Nanobody recognition of a MobA-like NTP transferase domain

The target is a MobA-like NTP transferase domain-containing protein from Spirosomataceae.

Target sequence: MDMTIGTIILAAGQSSRLGEPKQLLEQNGQPLVRHMAQLAVDLNAGPIVVVVGAHAEAVSDALHDLKVRKLPNPDWQSGMASSIRAGVALLAPTQPEAILILLTDQPYVSRALVEQLIETARSTHKPIVASQYGDTLGVPILFRPAYYEALQQLTGDTGARLLVQQNPDDVAAVPFEEGSIDLDTPEDVARWREQ

Starting nanobody, numbered sequentially along the chain: QVQLVESGGGLVQAGGSLRLACIASGRTKFILAMAWFRQAPGKEREFVAAINLIKGSTYYGESVKGRFTISRDNAKNTVYLQMNRLKPEDTAVYFCAATVAVALNGKGPSGYHFWGQGTQVTVSS

Backbone model:
Amino acid sequence: MDMTIGTIILAAGQSSRLGEPKQLLEQNGQPLVRHMAQLAVDLNAGPIVVVVGAHAEAVSDALHDLKVRKLPNPDWQSGMASSIRAGVALLAPTQPEAILILLTDQPYVSRALVEQLIETARSTHKPIVASQYGDTLGVPILFRPAYYEALQQLTGDTGARLLVQQNPDDVAAVPFEEGSIDLDTPEDVARWREQ
Amino acid sequence: QVQLVESGGGLVQAGGSLRLACIASGRTKFILAMAWFRQAPGKEREFVAAINLIKGSTYYGESVKGRFTISRDNAKNTVYLQMNRLKPEDTAVYFCAATVAVALNGKGPSGYHFWGQGTQVTVSS
């Protein structure tokens, strides 16, 4: 039985160290935010929201033809929690069976990884399914309805990882070794493009 | 959704060998690892061996290390357990198990979500 998945793509950050918005760096001729949004569209599992902030117009333009909701978050400067709250507030009333949280700076996230996260949620019945890279559990991450209120209570700089740390018995993990690769500096971007 | 069927059990003399097979069917593309467990009468289910189906890494219980070998044939969705130099203490029902989550290191049967019905191995002295 297929689960309905509400997908949140967090695309509100500023990326000032690169001198250009990292959401709009290209892979295979597409901006990263568009690559991630297209993955969610192709999954065809439920509603999709892209939370935008610092570069809202440019990010929205990159997604103009995709069937996704572009959600401005005027509080994006307060930290990632505000963007998570905004996305969950939009999606939770639609009663998806799970909410999937994606970032734009993880170019190695694949459809296969996301499908694994969904199947792990279905088969284990765990309310949190996280991606594991080394000793780290993190995004992409999937939450079942038991955690929607907790996601809406996140504050400050905290991300969804806080809930994983506080509730280890509720978590199943899926391997994602490439998840430790971040696009934070021009050197990181140069290494990524040589692949 | 995933069915696991064991075969290859039976009666064997001490010092002999058996090869068990476990065939997976159904939604097998999401299985991350497969394992063998065993249960003797009146005892708890004991970990025997596991294989990571992506990387091919293998893991063994201390009581079988060096005597048993786990291997896979991904084209046939089959995992094998080669059991050499069998001892009467190896007598048990052997169960195939599969997991869709990362839980490989010694957490016992709770890390596995699909189970076969088991196959009897009896080692006579």
């Amino acid at each position: 039985m297929d689960m309905t998945i509400g997908t949140i793509i967090l695309a509100a950050g500023q990326s000032s160290r690169l001198g250009e918005p990292k959401q709009l760096l290209e892979q295979n001729g597409q901006p990263l935010v568009r690559h991630m949004a297209q993955l969610a569209v192709d999954l065809n599992a439920g509603p999709i929201v892209v939370v935008v902030g610092a570069h809202a117009e440019a990010v929205s333009d990159a997604l103009h033809d995709l069937k996704v909701r572009k959600l401005p978050n005027p509080d994006w400067q307060s930290g990632m929690a505000s963007s998570i709250r905004a996305g969950v507030a939009l999606l939770a009333p639609t009663q998806p069976e799970a909410i999937l949280i994606l970032l734009t700076d993880q170019p190695y996230v694949s459809r296969a990884l996301v499908e694994q996260l969904i199947e792990t949620a279905r088969s284990t019945h765990k309310p949190i399914v996280a991606s594991q890279y080394g000793d780290t559990l993190g995004v992409p991450i999937l939450f079942r309805p038991a955690y929607y209120e907790a996601l809406q209570q996140l504050t400050g700089d905290t991300g969804a990882r806080l809930l994983v740390q506080q509730n280890p018995d509720d978590v199943a993990a899926v391997p994602f070794e490439e998840g430790s690769i971040d696009l934070d500096t021009p050197e990181d971007v140069a290494r990524w493009r040589e692949q | 959704q995933v069915q696991l069927v064991e075969s290859g059990g039976g009666l064997v003399q001490a010092g002999g060998s058996l090869r068990l097979a476990c065939i997976a069917s159904g939604r097998t593309k999401f299985i991350l690892a497969m394992a063998w467990f065993r249960q003797a009468p009146g005892k708890e289910r004991e970990f025997v061996a596991a294989i990571n189906l992506i990387k091919g890494s293998t893991y063994y219980g201390e009581s079988v290390k060096g005597r048993f070998t786990i291997s896979r044939d991904n084209a046939k969705n089959t995992v094998y357990l080669q059991m050499n130099r069998l001892k009467p203490e190896d007598t048990a029902v052997y169960f195939c198990a599969a997991t869709v989550a990362v839980a490989l290191n010694g957490k016992g049967p709770s890390g596995y979500h699909f189970w076969g019905q088991g196959t009897q191995v009896t080692v006579s002295s």

All structures and binding outcomes here are computed predictions, with no affinity measurements behind them.

1. K29R+A103P. The binder's K29, in CDR1, forms a salt bridge with target E115, while A103 in CDR3 makes no lasting contact. Predicted binding is improved, and both changes are kept. R29 retains the bridge, and P103 stays clear of the target. Arginine's broad guanidinium group may suit the carboxylate, or proline may stiffen the loop; the contacts do not say which matters.

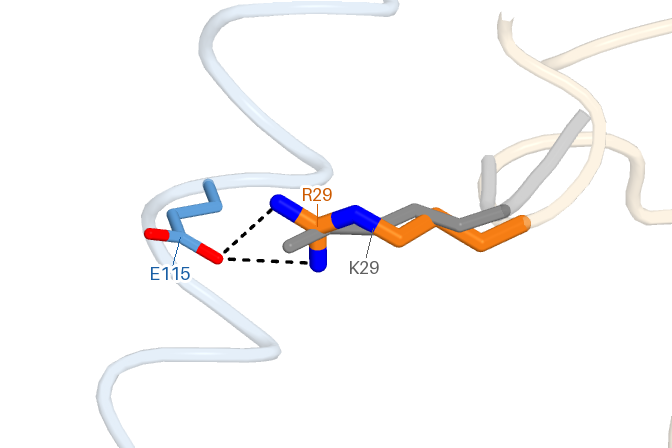
K29R beside target E115, with the old side chain gray, the new one orange and target residues blue. The close-ups each come from a single predicted structure, whose polar contacts are dashed; the text goes by what most predictions agree on, which may be fewer bonds.

2. R29L+F30R+V100E. The binder's R29 pairs with target E115, and F30 lies against E115, Q116 and E119 on a target helix. In CDR3, the backbone of V100 hydrogen-bonds to target Q116 and T120. This variant is far less likely to bind, by the model, and is dropped. No reliable binding mode emerges. Losing a salt bridge and an aromatic ring while adding an acid near target E119 plausibly disrupts recognition of the helix.

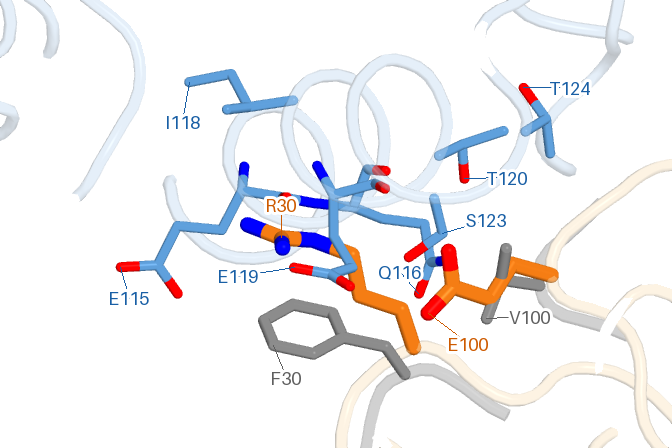
F30R and V100E overlaid on the earlier design's pose, near target E115, Q116, E119 and T120.

3. R27K+F30T+L32S. In CDR1, R27 forms a salt bridge with target E119, close to the like-charged R122. Binder F30 rests on the target helix, and L32 contacts target Q116 and P175. The changes are predicted to impair binding severely and are discarded. The nanobody's placement becomes uncertain. Lysine preserves the charge, but small, polar threonine and serine probably cannot replace the nonpolar surface removed.

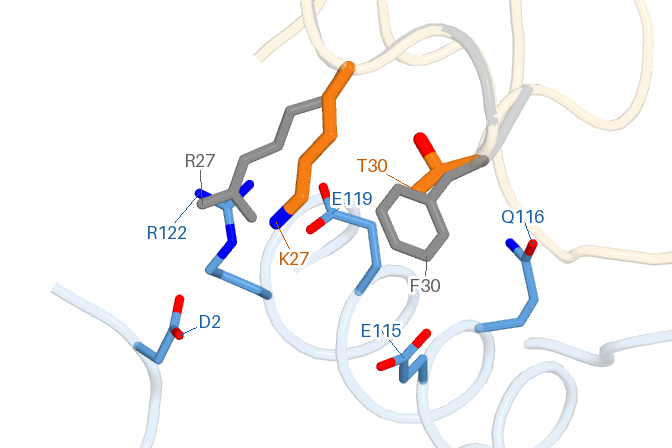
F30T and R27K overlaid on the earlier design's pose, with target D2, E115, Q116, E119 and R122.

4. V100L+F114Y. Binder V100 makes backbone hydrogen bonds to target Q116 and T120, and F114, also in CDR3, sits against target S123. Predicted binding is sharply reduced, so variant 1 remains the best design so far. Y114 still meets S123, and binder A101 gains target A172. L100 presses against E119 and T120 but loses the bond to Q116, suggesting that the longer side chain displaces the backbone. The tyrosine hydroxyl could also carry a cost.

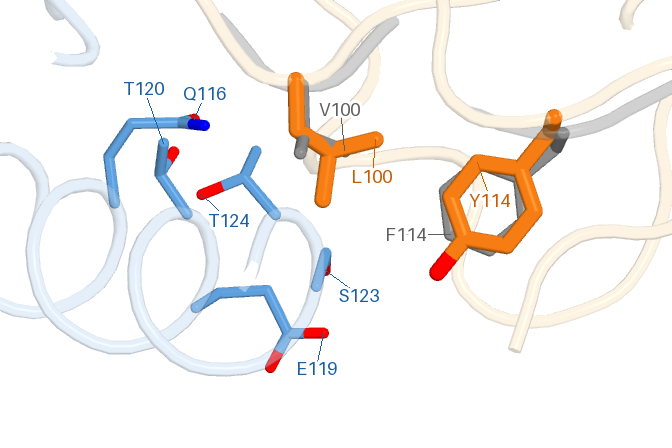
V100L and F114Y with target Q116, E119, T120, S123 and T124.

5. A101P+V102F. Binder A101 grazes target T120, T124, A172 and A173. Its neighbor V102 forms a main-chain hydrogen bond with A173 on a target strand and nestles against A173, V174 and P175. The variant ranks much worse and is set aside. Its bound arrangement cannot be predicted with confidence. Proline may distort the backbone that pairs with the strand, and phenylalanine may be too bulky for valine's place.

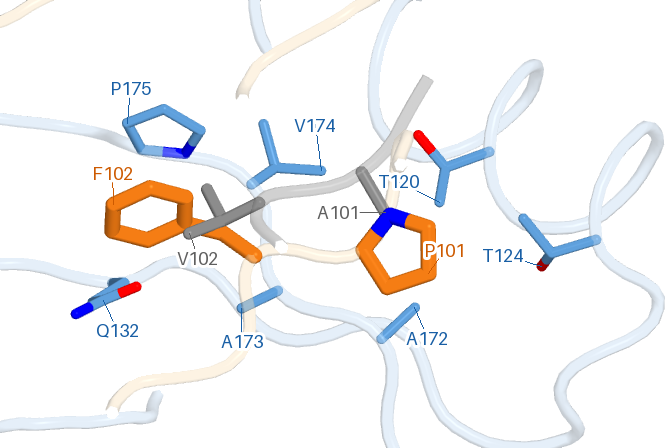
V102F and A101P near target T120, T124, Q132 and A172 through P175.

6. L104V+K107R. In CDR3, L104 brushes target Q132, V171 and A173, and K107 has no persistent partner. Predicted binding is essentially unchanged, and the best design so far stands. Neither V104 nor R107 holds a contact with the target. Both positions appear peripheral enough to tolerate these conservative replacements.

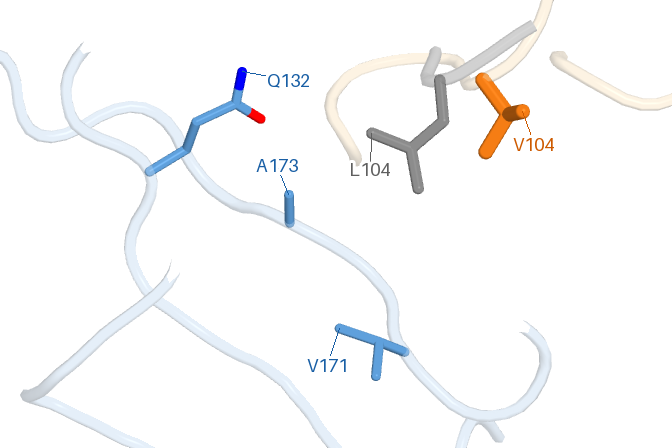
L104V near target Q132, V171 and A173.

7. A101G+F114G. Binder A101 lightly touches the target's helix and strand, while F114 leans on target S123. The pair is expected to reduce affinity greatly and is not kept. G114 loses S123, and binder V102 no longer packs against target A173, V174 and P175. New contacts form, from binder V100, P103 and L104 to target E119, K126 and L137, respectively. Glycine's flexibility and the missing ring probably let CDR3 slip into a less favorable position.

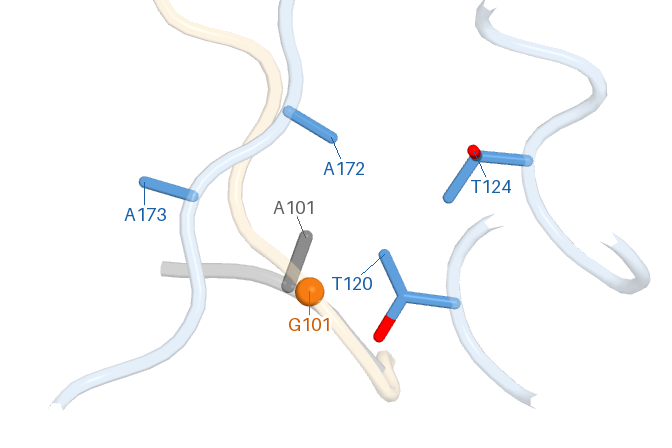
A101G with target T120, T124, A172 and A173.

8. F30Y+K55R. Binder F30 covers target E115, Q116 and E119, with a backbone hydrogen bond to Q116. In CDR2, K55 forms a salt bridge with target E177. The variant ranks worse, and neither change is retained. Y30 reproduces the phenylalanine's interactions, and R55 both keeps the bridge and packs against E177, so the contacts do not explain the decline.

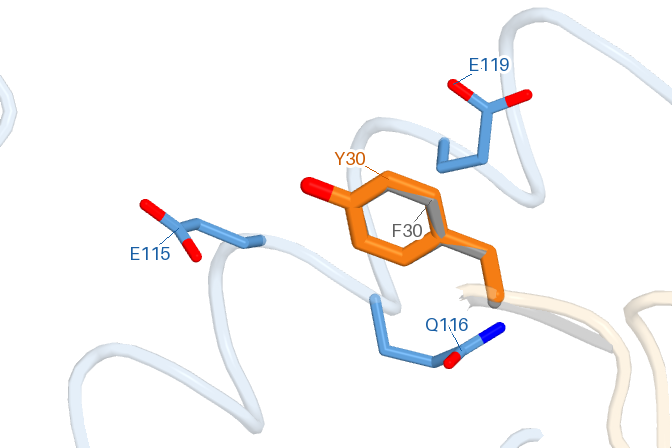
F30Y with target E115, Q116 and E119.

9. V100L+L104G. Binder V100 hydrogen-bonds through its backbone to the target helix, and L104 skims target Q132, V171 and A173. By the model, binding becomes much less likely, and the variant is rejected. No dependable pose is found. Sharing V100L with variant 4 strengthens the suspicion that leucine fits poorly here, although G104 may also loosen the loop.

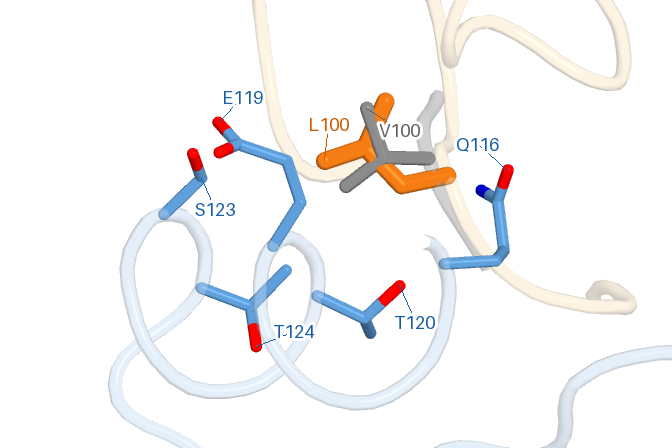
V100L near target Q116, E119, T120, S123 and T124.

10. L32R+K55R. The binder's L32 lies against target Q116 and P175, and K55 pairs with target E177. Predicted binding falls steeply, leaving variant 1 as the best design so far. The complex has no well-defined arrangement. K55R was compatible with a defined pose in variant 8, so L32R is the likelier cause: a long, charged side chain is a poor substitute for leucine against a proline ring.

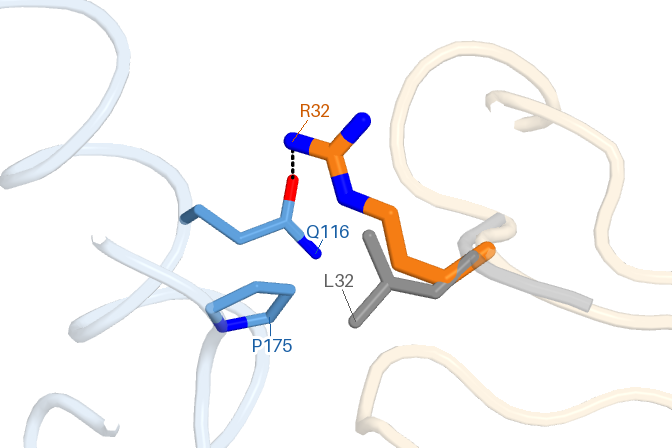
L32R near target Q116 and P175.

11. N52D+H113T. N52 in CDR2 has no regular contact with the target, while H113 in CDR3 rests on target T124. These changes are expected to enhance affinity, and the variant becomes the best design so far. D52 remains out of contact, and T113 settles against target S123 instead of T124. The smaller threonine may fit this part of the helix more comfortably, though an indirect effect of D52 is possible.

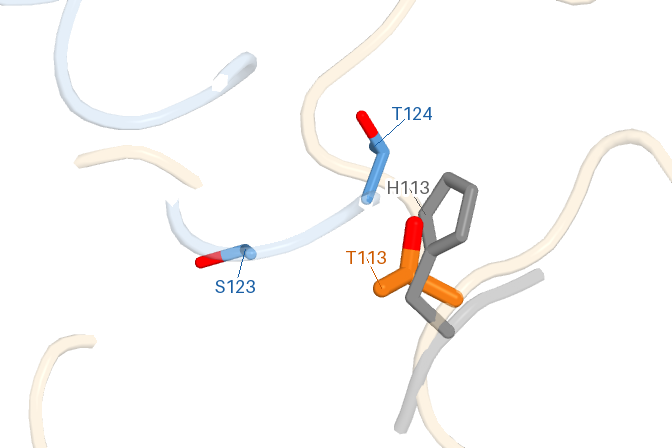
H113T beside target S123 and T124.

12. V100D+L104F. Binder V100 packs against target T120 while hydrogen-bonding to Q116 and T120, and L104 now rests on target A173. The variant ranks far below the best design so far and is abandoned. The model finds no convincing placement. Aspartate would bring a charge that is costly to bury near target E119, echoing V100E, and the larger F104 may crowd the strand.

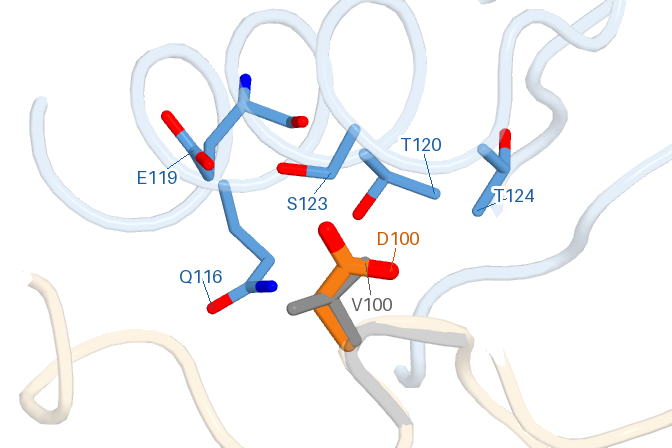
V100D overlaid on the earlier design's pose, with target Q116, E119, T120, S123 and T124.

13. L53F+V102I+K107R. Binder L53, in CDR2, and K107 lack stable target contacts, whereas V102 lies along target A173, V174 and P175. Predicted binding is improved, and all three changes are carried forward. I102 preserves those contacts and the main-chain bond to A173, and also reaches target Q132. F53 and R107 stay off the target, and binder K55 loses its bridge to E177. Isoleucine probably fills the site more fully while keeping valine's strand-friendly branching, although its contribution is not isolated.

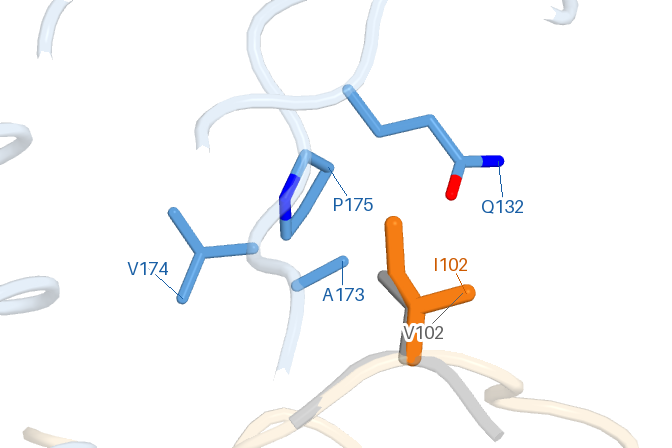
V102I with target Q132, A173, V174 and P175.

14. I102V+T113H. Binder I102 spans target Q132 and A173 through P175, and T113 touches target S123. Restoring the original residues is predicted to impair binding greatly, so variant 13 remains the best design so far. V102 keeps the main-chain bond but loses Q132, H113 returns to target T124, and binder I54 picks up P175. The result suggests that I102, T113 or both contributed to the earlier gains.

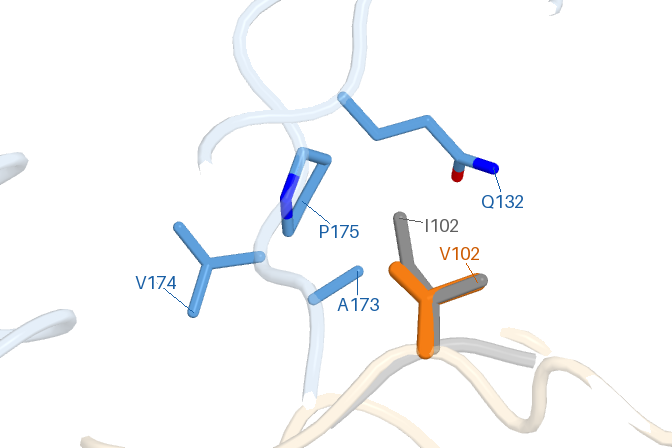
I102V with target Q132, A173, V174 and P175.

15. F53L+I102V. Binder F53 has no consistent target contact, while I102 packs along the target strand and against Q132. Predicted binding is reduced, and the reversions are not adopted. L53 makes no contact, and V102 again gives up Q132; binder L104 gains target A173, but F114 loses S123. This fits a preference for isoleucine, and the milder decline than in variant 14 suggests that T113 matters more than F53.

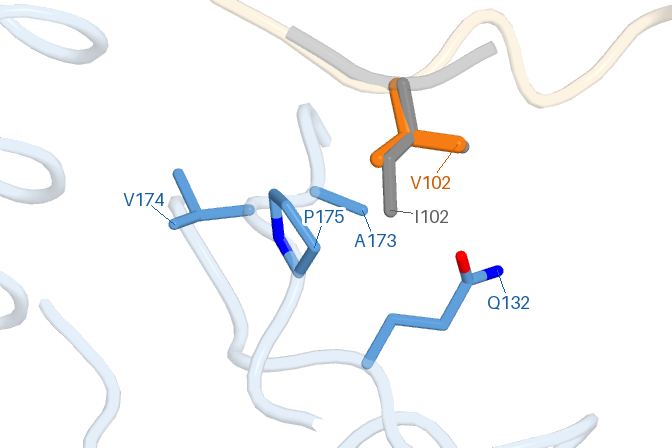
I102V near target Q132 and the strand residues A173 through P175.

16. R27G+F114L. Binder R27 now forms salt bridges with target D2 and E119, still near R122, and F114 rests on target S123. The variant ranks much worse and is not retained. G27 loses the bridges, and L114 only grazes S123. Binder T113 gains a hydrogen bond to S123 and contact with T124, and I54 meets target P175, but these apparently cannot replace the lost charge pairing and aromatic packing.

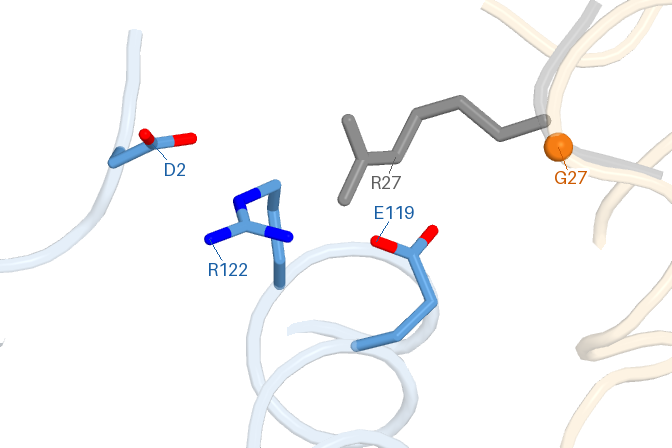
R27G near target D2, E119 and R122.

The best design overall is variant 13, which carries K29R+N52D+L53F+V102I+A103P+K107R+H113T. It ranks far better than the start, and its interface is predicted with confidence.

Final sequence: QVQLVESGGGLVQAGGSLRLACIASGRTRFILAMAWFRQAPGKEREFVAAIDFIKGSTYYGESVKGRFTISRDNAKNTVYLQMNRLKPEDTAVYFCAATVAIPLNGRGPSGYTFWGQGTQVTVSS

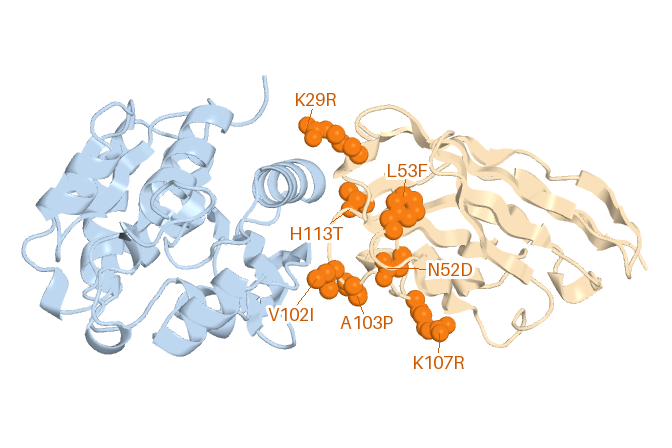
The final complex, with the target pale blue, the binder pale orange and side chains that differ from the start as orange spheres.

The predictions favor a binder that grips both the target helix from E115 to T124 and the strand from A173 to P175. In CDR1, this means positive charges at 27 and 29, both arginine in the best design, facing target D2, E119 and E115. Phenylalanine at binder position 30 covers the helix, and leucine at 32 lies against target Q116 and P175.

In CDR3, the model favors a compact valine at 100, whose backbone bonds to target Q116 and T120, a small alanine at 101, and isoleucine at 102, which pairs with target A173 and reaches Q132. Threonine at 113 and phenylalanine at 114 meet target S123. The salt bridge from binder K55 appears dispensable.

The changes to avoid, by these predictions, are acids or leucine at 100, proline or glycine at 101, an aromatic ring at 102, polar or charged residues at 30 and 32, and loss of the charges at 27 and 29 or the ring at 114. Because every variant combines changes, each of these preferences is an inference.